The surface that this nanobody covers on DDB_G0287875, a PH domain-containing protein from Dictyostelium discoideum, is made mostly of beta strands, with a few loop residues alongside. It is rich in arginine and lysine, interspersed with tyrosines, acidic groups and exposed backbone.

Target sequence: SKGKSGWLLRKRPGRYDKLYSVSKADKYLRLYENEDTDNDPLYELSLENSIIELKQDLHLQLTLGNSERYIFTHESESEIVSWAQELQATMN

Starting nanobody: AVQLQASGGGFVQPGGSLRLSCAASGFTFSSYQMGWFRQAPGKEREFVSDIEAHGRQIDYADSVKGRFTISRDNSKNTVYLQMNSLRAEDTATYYCARYEWRDDAFDIWGQGTQVTVSS

The predicted pose of the binder on its target:
Amino acid sequence: SKGKSGWLLRKRPGRYDKLYSVSKADKYLRLYENEDTDNDPLYELSLENSIIELKQDLHLQLTLGNSERYIFTHESESEIVSWAQELQATMN
Amino acid sequence: AVQLQASGGGFVQPGGSLRLSCAASGFTFSSYQMGWFRQAPGKEREFVSDIEAHGRQIDYADSVKGRFTISRDNSKNTVYLQMNSLRAEDTATYYCARYEWRDDAFDIWGQGTQVTVSS
Repeated sequence: SKGKSGWLLRKRPGRYDKLYSVSKADKYLRLYENEDTDNDPLYELSLENSIIELKQDLHLQLTLGNSERYIFTHESESEIVSWAQELQATMN
Repeated sequence: AVQLQASGGGFVQPGGSLRLSCAASGFTFSSYQMGWFRQAPGKEREFVSDIEAHGRQIDYADSVKGRFTISRDNSKNTVYLQMNSLRAEDTATYYCARYEWRDDAFDIWGQGTQVTVSS
């Protein structure tokens, strides 16, 4: 995997939070408050033993090895599809 | 079967404390955001607090901030509500519920536990 960075919308009850998301070869998905990735991420999600599912409503469901679930989407269909492919490739 | 069982309610004087528990079964508890709601007789059910699956993101209704603390123990499939500095207006049946993102709604509800604050 070459890695990927970009904005994702994370589903919350009644809203979405916009998070700057970074995936690298170390098999972590890091979620930042903004593009300043020199700051600590708000979330550091281990992709080991995770499951990635792209739902028909263009929501990406990430289930971590500890069963925590994170739901993401994007206004662009091609972008959310690209994220699904990147995260799956990172785990391989 | 998917179930939520709330307990820990009771009678307490103003200023007292209670700890509610909600035991979950029949689903992968650690995957779900959980919430507490309450309903007094003749009133609409109102939001009290919720907690994300990982336990790091928590919201409270303004009326309970600083007095109530939500927590969860994923190893015990249980969500808790610590209620301090209780007031008469906190009297209600308290319900725990599971959030389902596909519906953007809480889909499974416990039977509730009664909290009565009275001198």

All the structures here are computed, and every effect on binding is a model's estimate rather than a measurement. Residues are numbered sequentially along each chain, without an antibody numbering scheme.

In the starting design, the binder's CDR1 lies against target N66, S67 and R69. CDR2 faces target R10, R12 and Y43, while CDR3 reaches target K11, P13 and a patch around I71. Each variant is built on the best design so far, called the baseline, and is compared with it.

The first variant carries Q57M in CDR2, where the glutamine only grazes target R12 and Y43. Predicted binding is essentially unchanged, and the baseline stays. The methionine rests against target Y43, and binder Q33 and E52 gain hydrogen bonds, but binder H54 loses its packing with target E68. The extra nonpolar contact seems to bring little net benefit.

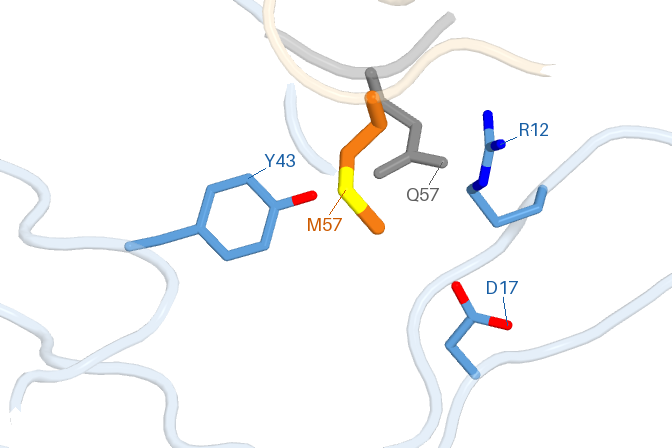
Q57M beside target R12, D17 and Y43, with the old side chain in gray, the new one in orange and target residues in blue. Here and below, any dashes link polar atoms that lie close in one sampled model; a bond that most other predictions lack is treated as absent in the text.

T28N changes a CDR1 threonine that makes only glancing contact with target S67. The mutation reduces predicted binding and is set aside. The model cannot place this variant on the target with confidence, and so marginal a contact does not explain the loss.

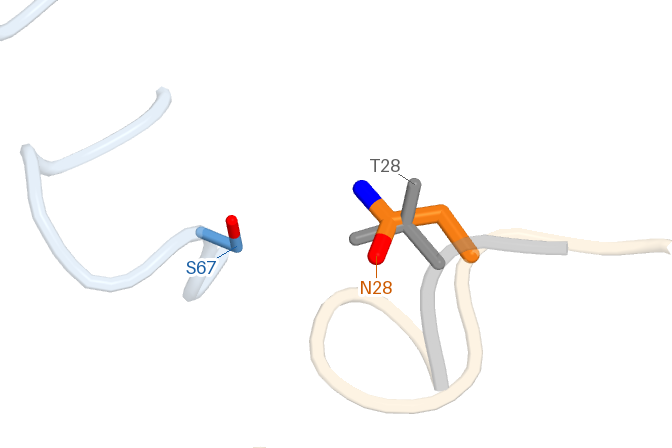
The T28N mutation near target S67.

Q57W puts a large aromatic ring in place of the glutamine that brushes target R12 and Y43. Predicted binding is reduced, so the glutamine stays. No reliable pose emerges. Since flexible methionine is tolerated here, the rigid bulk of tryptophan may be the difficulty.

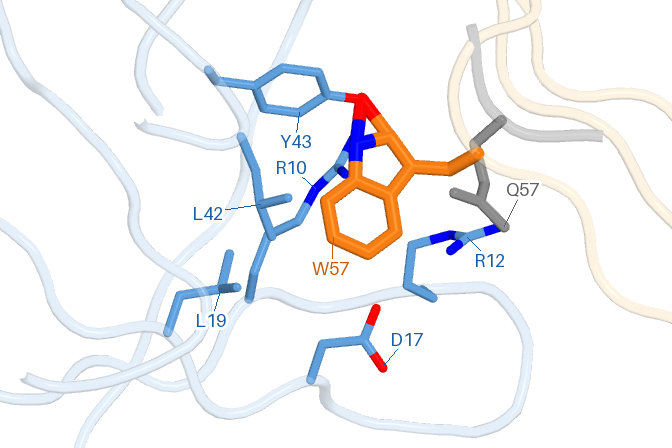
Q57W with surrounding target residues, including R10, R12 and Y43.

Q57D replaces the same lightly engaged glutamine with a short, negatively charged side chain. Predicted binding is slightly improved, and this variant becomes the baseline. The aspartate forms a salt bridge with target R10 and a hydrogen bond with target Y43. Set beside methionine and tryptophan, it suggests that complementary charge is worth more at this position than added nonpolar surface.

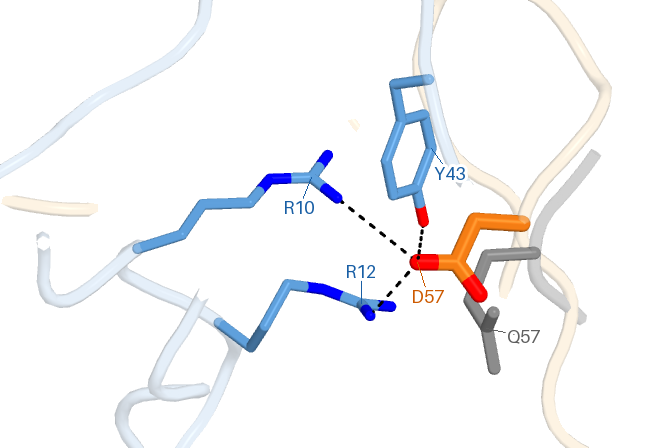
Q57D next to target R10, R12 and Y43.

In CDR1, Q33N shortens a glutamine that lies against target P13, while keeping its amide group. The result is a large reduction in predicted binding, and Q33 is retained. There is no trustworthy pose to inspect, but one possibility is that the side chain needs its full length to reach the target. A chemically conservative mutation can still be a substantial change in geometry.

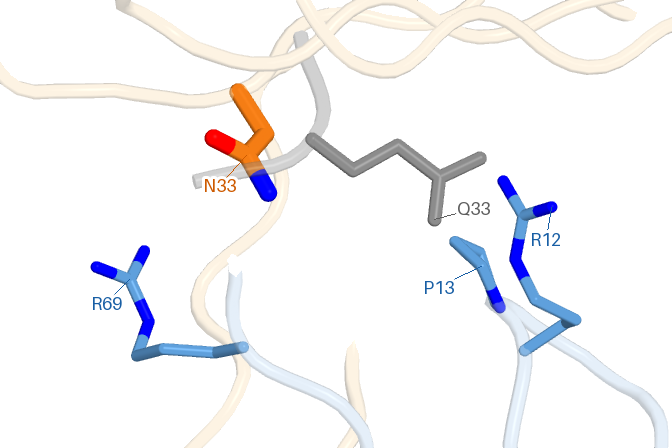
Q33N with target R12, P13 and R69.

D59W exchanges a CDR2 aspartate, salt-bridged in the baseline to target R12 and R15, for tryptophan. Predicted binding is sharply reduced, and the variant is dropped. The model finds no convincing arrangement for the complex. Losing a negative charge beside these arginines is a likely cause, and the bulk of the ring may add to it.

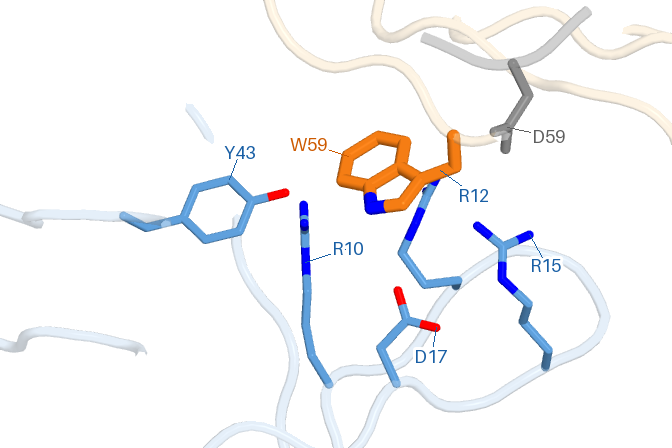
D59W among target residues including R10, R12 and R15.

E52V removes another CDR2 acid, a glutamate that forms salt bridges with target R10 and R12 and lies along R12. This leaves predicted binding about unchanged, so the baseline keeps its glutamate. Valine hardly reaches either arginine, but binder D50 now pairs with target R12, and binder S30 and R56 gain hydrogen bonds to the target backbone. Some contacts with target E68 and R69 disappear. The neighboring acid may be compensating, which shows why the value of a salt bridge cannot be read from its presence alone.

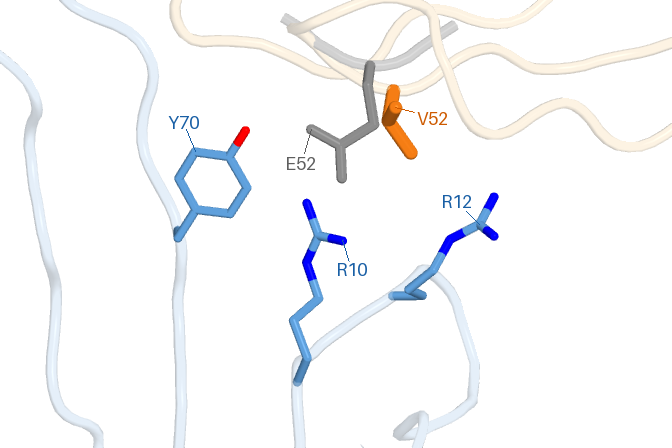
E52V beside target R10, R12 and Y70.

E52D keeps the charge of that glutamate, the partner of target R10 and R12, on a side chain one methylene shorter. Predicted binding is greatly improved, and the mutation joins Q57D in the baseline. The aspartate packs against both arginines, keeps the salt bridge to R10 though not to R12, and hydrogen-bonds to target Y43. Binder Q33 trades its contact with target P13 for hydrogen bonds to target R12 and the K11 backbone. Elsewhere, CDR1 gains a hydrogen bond to the backbone of target N66 and loses some contact with R69.

Because glutamate does no better than valine, charge alone cannot account for the gain. The shorter acid probably places its carboxylate where it fits, letting its neighbors settle as well.

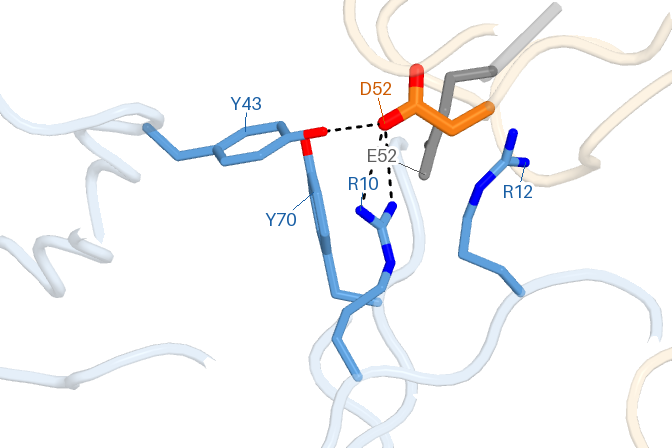
E52D with target R10, R12, Y43 and Y70.

The next variant combines D50K and H54I in CDR2. In the baseline, D50 forms a salt bridge with target R12, while H54 touches and hydrogen-bonds to target E68. Together the mutations greatly reduce predicted binding, and neither is kept. The binder's placement becomes uncertain. A lysine facing an arginine is plausibly repulsive, but isoleucine also gives up the histidine's hydrogen bonding, and the two effects cannot be separated.

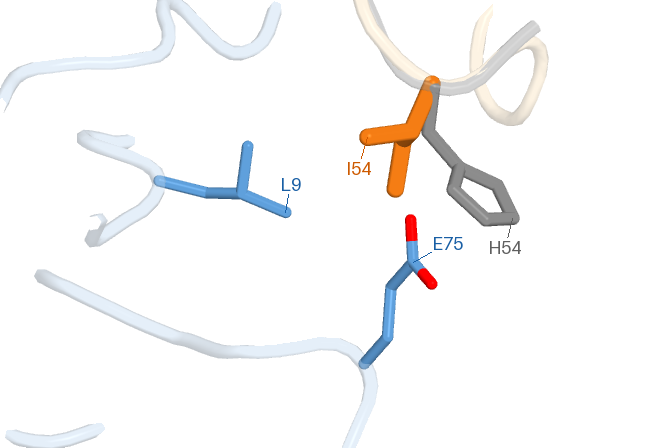
H54I with target L9 and E75, shown with the old binder laid onto the new pose.

S31Y and D59Y bring tyrosines into CDR1 and CDR2 together. The serine hydrogen-bonds to the backbone of target S67 and touches R69, and the aspartate pairs with target R12 and R15. Predicted binding is much reduced, leaving the baseline as it is. Binder Y31 lies across target T63, S67 and R69, but binder Y59 finds no lasting contact, and binder D52 loses its packing with target R12 and its hydrogen bond to Y43. A loss of charge pairing at position 59 would fit both this result and D59W, although S31Y may contribute.

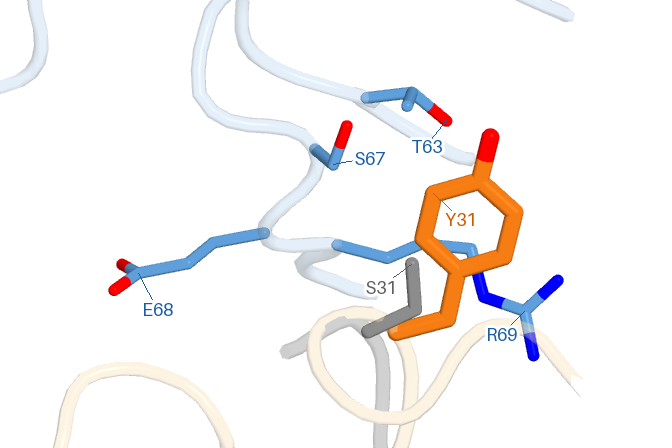
S31Y alongside target T63, S67, E68 and R69.

A53S and H54S place serines at adjacent CDR2 positions. Both original residues contact target E68, with the histidine also hydrogen-bonding to it. The pair gives a slight improvement in predicted binding, and both mutations enter the baseline. Binder S53 still touches target E68 and adds a hydrogen bond to the backbone of R69, whereas binder S54 only skims target Y43, E68 and Y70. Binder S30 exchanges its bond to target N66 for packing against S67, and binder S31 gains a backbone-to-backbone hydrogen bond with that same serine. Binder R56 loses its packing with target L42. The new bonds to the target backbone may outweigh the losses, but neither mutation can take the credit alone.

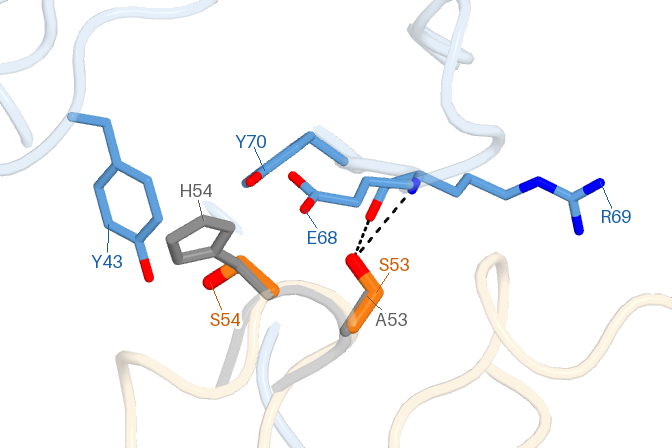
A53S and H54S near target Y43, E68, R69 and Y70.

Another variant restores the histidine with S54H and adds D104G in CDR3. S54 is only loosely in touch with target Y43, E68 and Y70. D104 packs against target K11, forms a salt bridge with it and hydrogen-bonds to the backbone of target G14. Predicted binding is strongly reduced, and the baseline stands. The model yields no dependable pose. Since earlier baselines accommodate H54, suspicion falls on the lost aspartate and the flexibility of glycine, though histidine has not been tested separately next to S53.

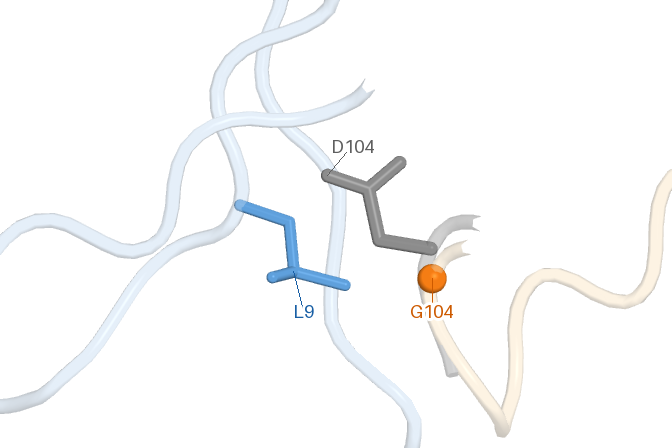
D104G with target L9, shown with the old binder superimposed on the new pose.

S30K and F106Y alter a CDR1 serine resting against target S67 and a CDR3 phenylalanine resting against target P13. Predicted binding is slightly reduced, so neither is carried forward. Both new side chains keep those contacts, and binder R102 now touches target Q56. However, the backbone-to-backbone bond between binder S31 and target S67 is lost, as is the packing of binder D52 against target R12. These small shifts, or extra positive charge near a basic surface, could account for the decline.

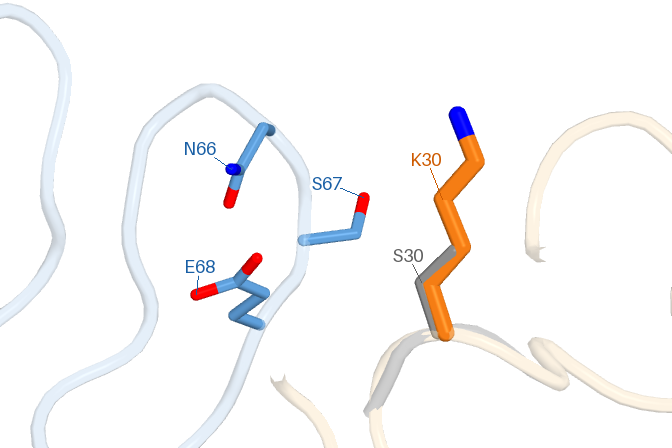
S30K beside target N66, S67 and E68.

W101V shrinks a CDR3 tryptophan that lies against target K55, H59 and I71 and hydrogen-bonds to target Q61. Predicted binding comes out roughly unchanged, and the baseline keeps the tryptophan. Valine holds on to target I71 and also touches K11, while binder R102 no longer sits close to the like-charged target K55. Relief of that repulsion may offset the lost contacts, or the large ring may contribute less than its footprint suggests.

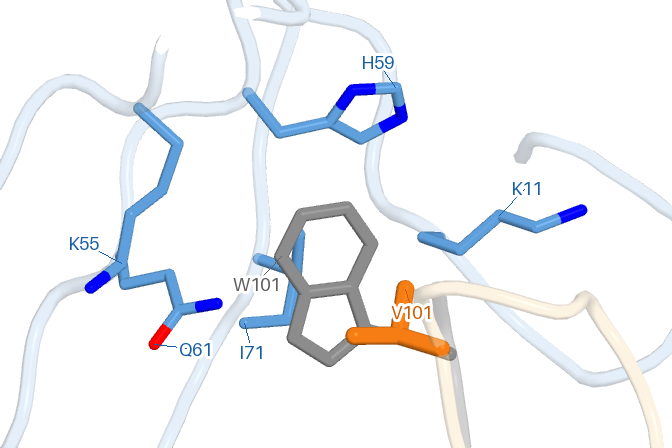
W101V with target K11, K55, H59, Q61 and I71.

The best design overall carries E52D, A53S, H54S and Q57D. Its predicted binding is greatly improved over the start, and its interface is modelled with confidence.

Final nanobody: AVQLQASGGGFVQPGGSLRLSCAASGFTFSSYQMGWFRQAPGKEREFVSDIDSSGRDIDYADSVKGRFTISRDNSKNTVYLQMNSLRAEDTATYYCARYEWRDDAFDIWGQGTQVTVSS

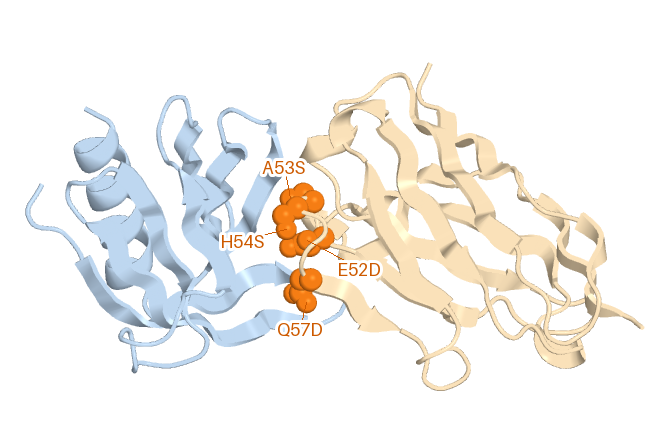
The whole final complex, with the target in pale blue, the binder in pale orange and the side chains that differ from the start as orange spheres.

Against this target, the predictions favor above all a cluster of short acidic side chains in CDR2. Binder D50, D52, D57 and D59 between them engage target R10, R12 and R15. Length appears to matter along with charge: aspartate ranks far above glutamate at position 52, and glutamine far above asparagine at position 33. Serines at binder positions 53 and 54 are mildly favored as a pair, and binder S31 and S53 supply hydrogen bonds to the backbone of target S67 and R69. In CDR3, the results are consistent with keeping an acid at position 104 opposite target K11, while position 101 accepts either tryptophan or valine against target I71.

The predictions argue against tryptophan at binder position 57, aromatic replacements for D59, and asparagine at position 28 or 33. Lysines at binder positions 30 and 50 also look unpromising on this basic surface, although that evidence comes only from paired mutations.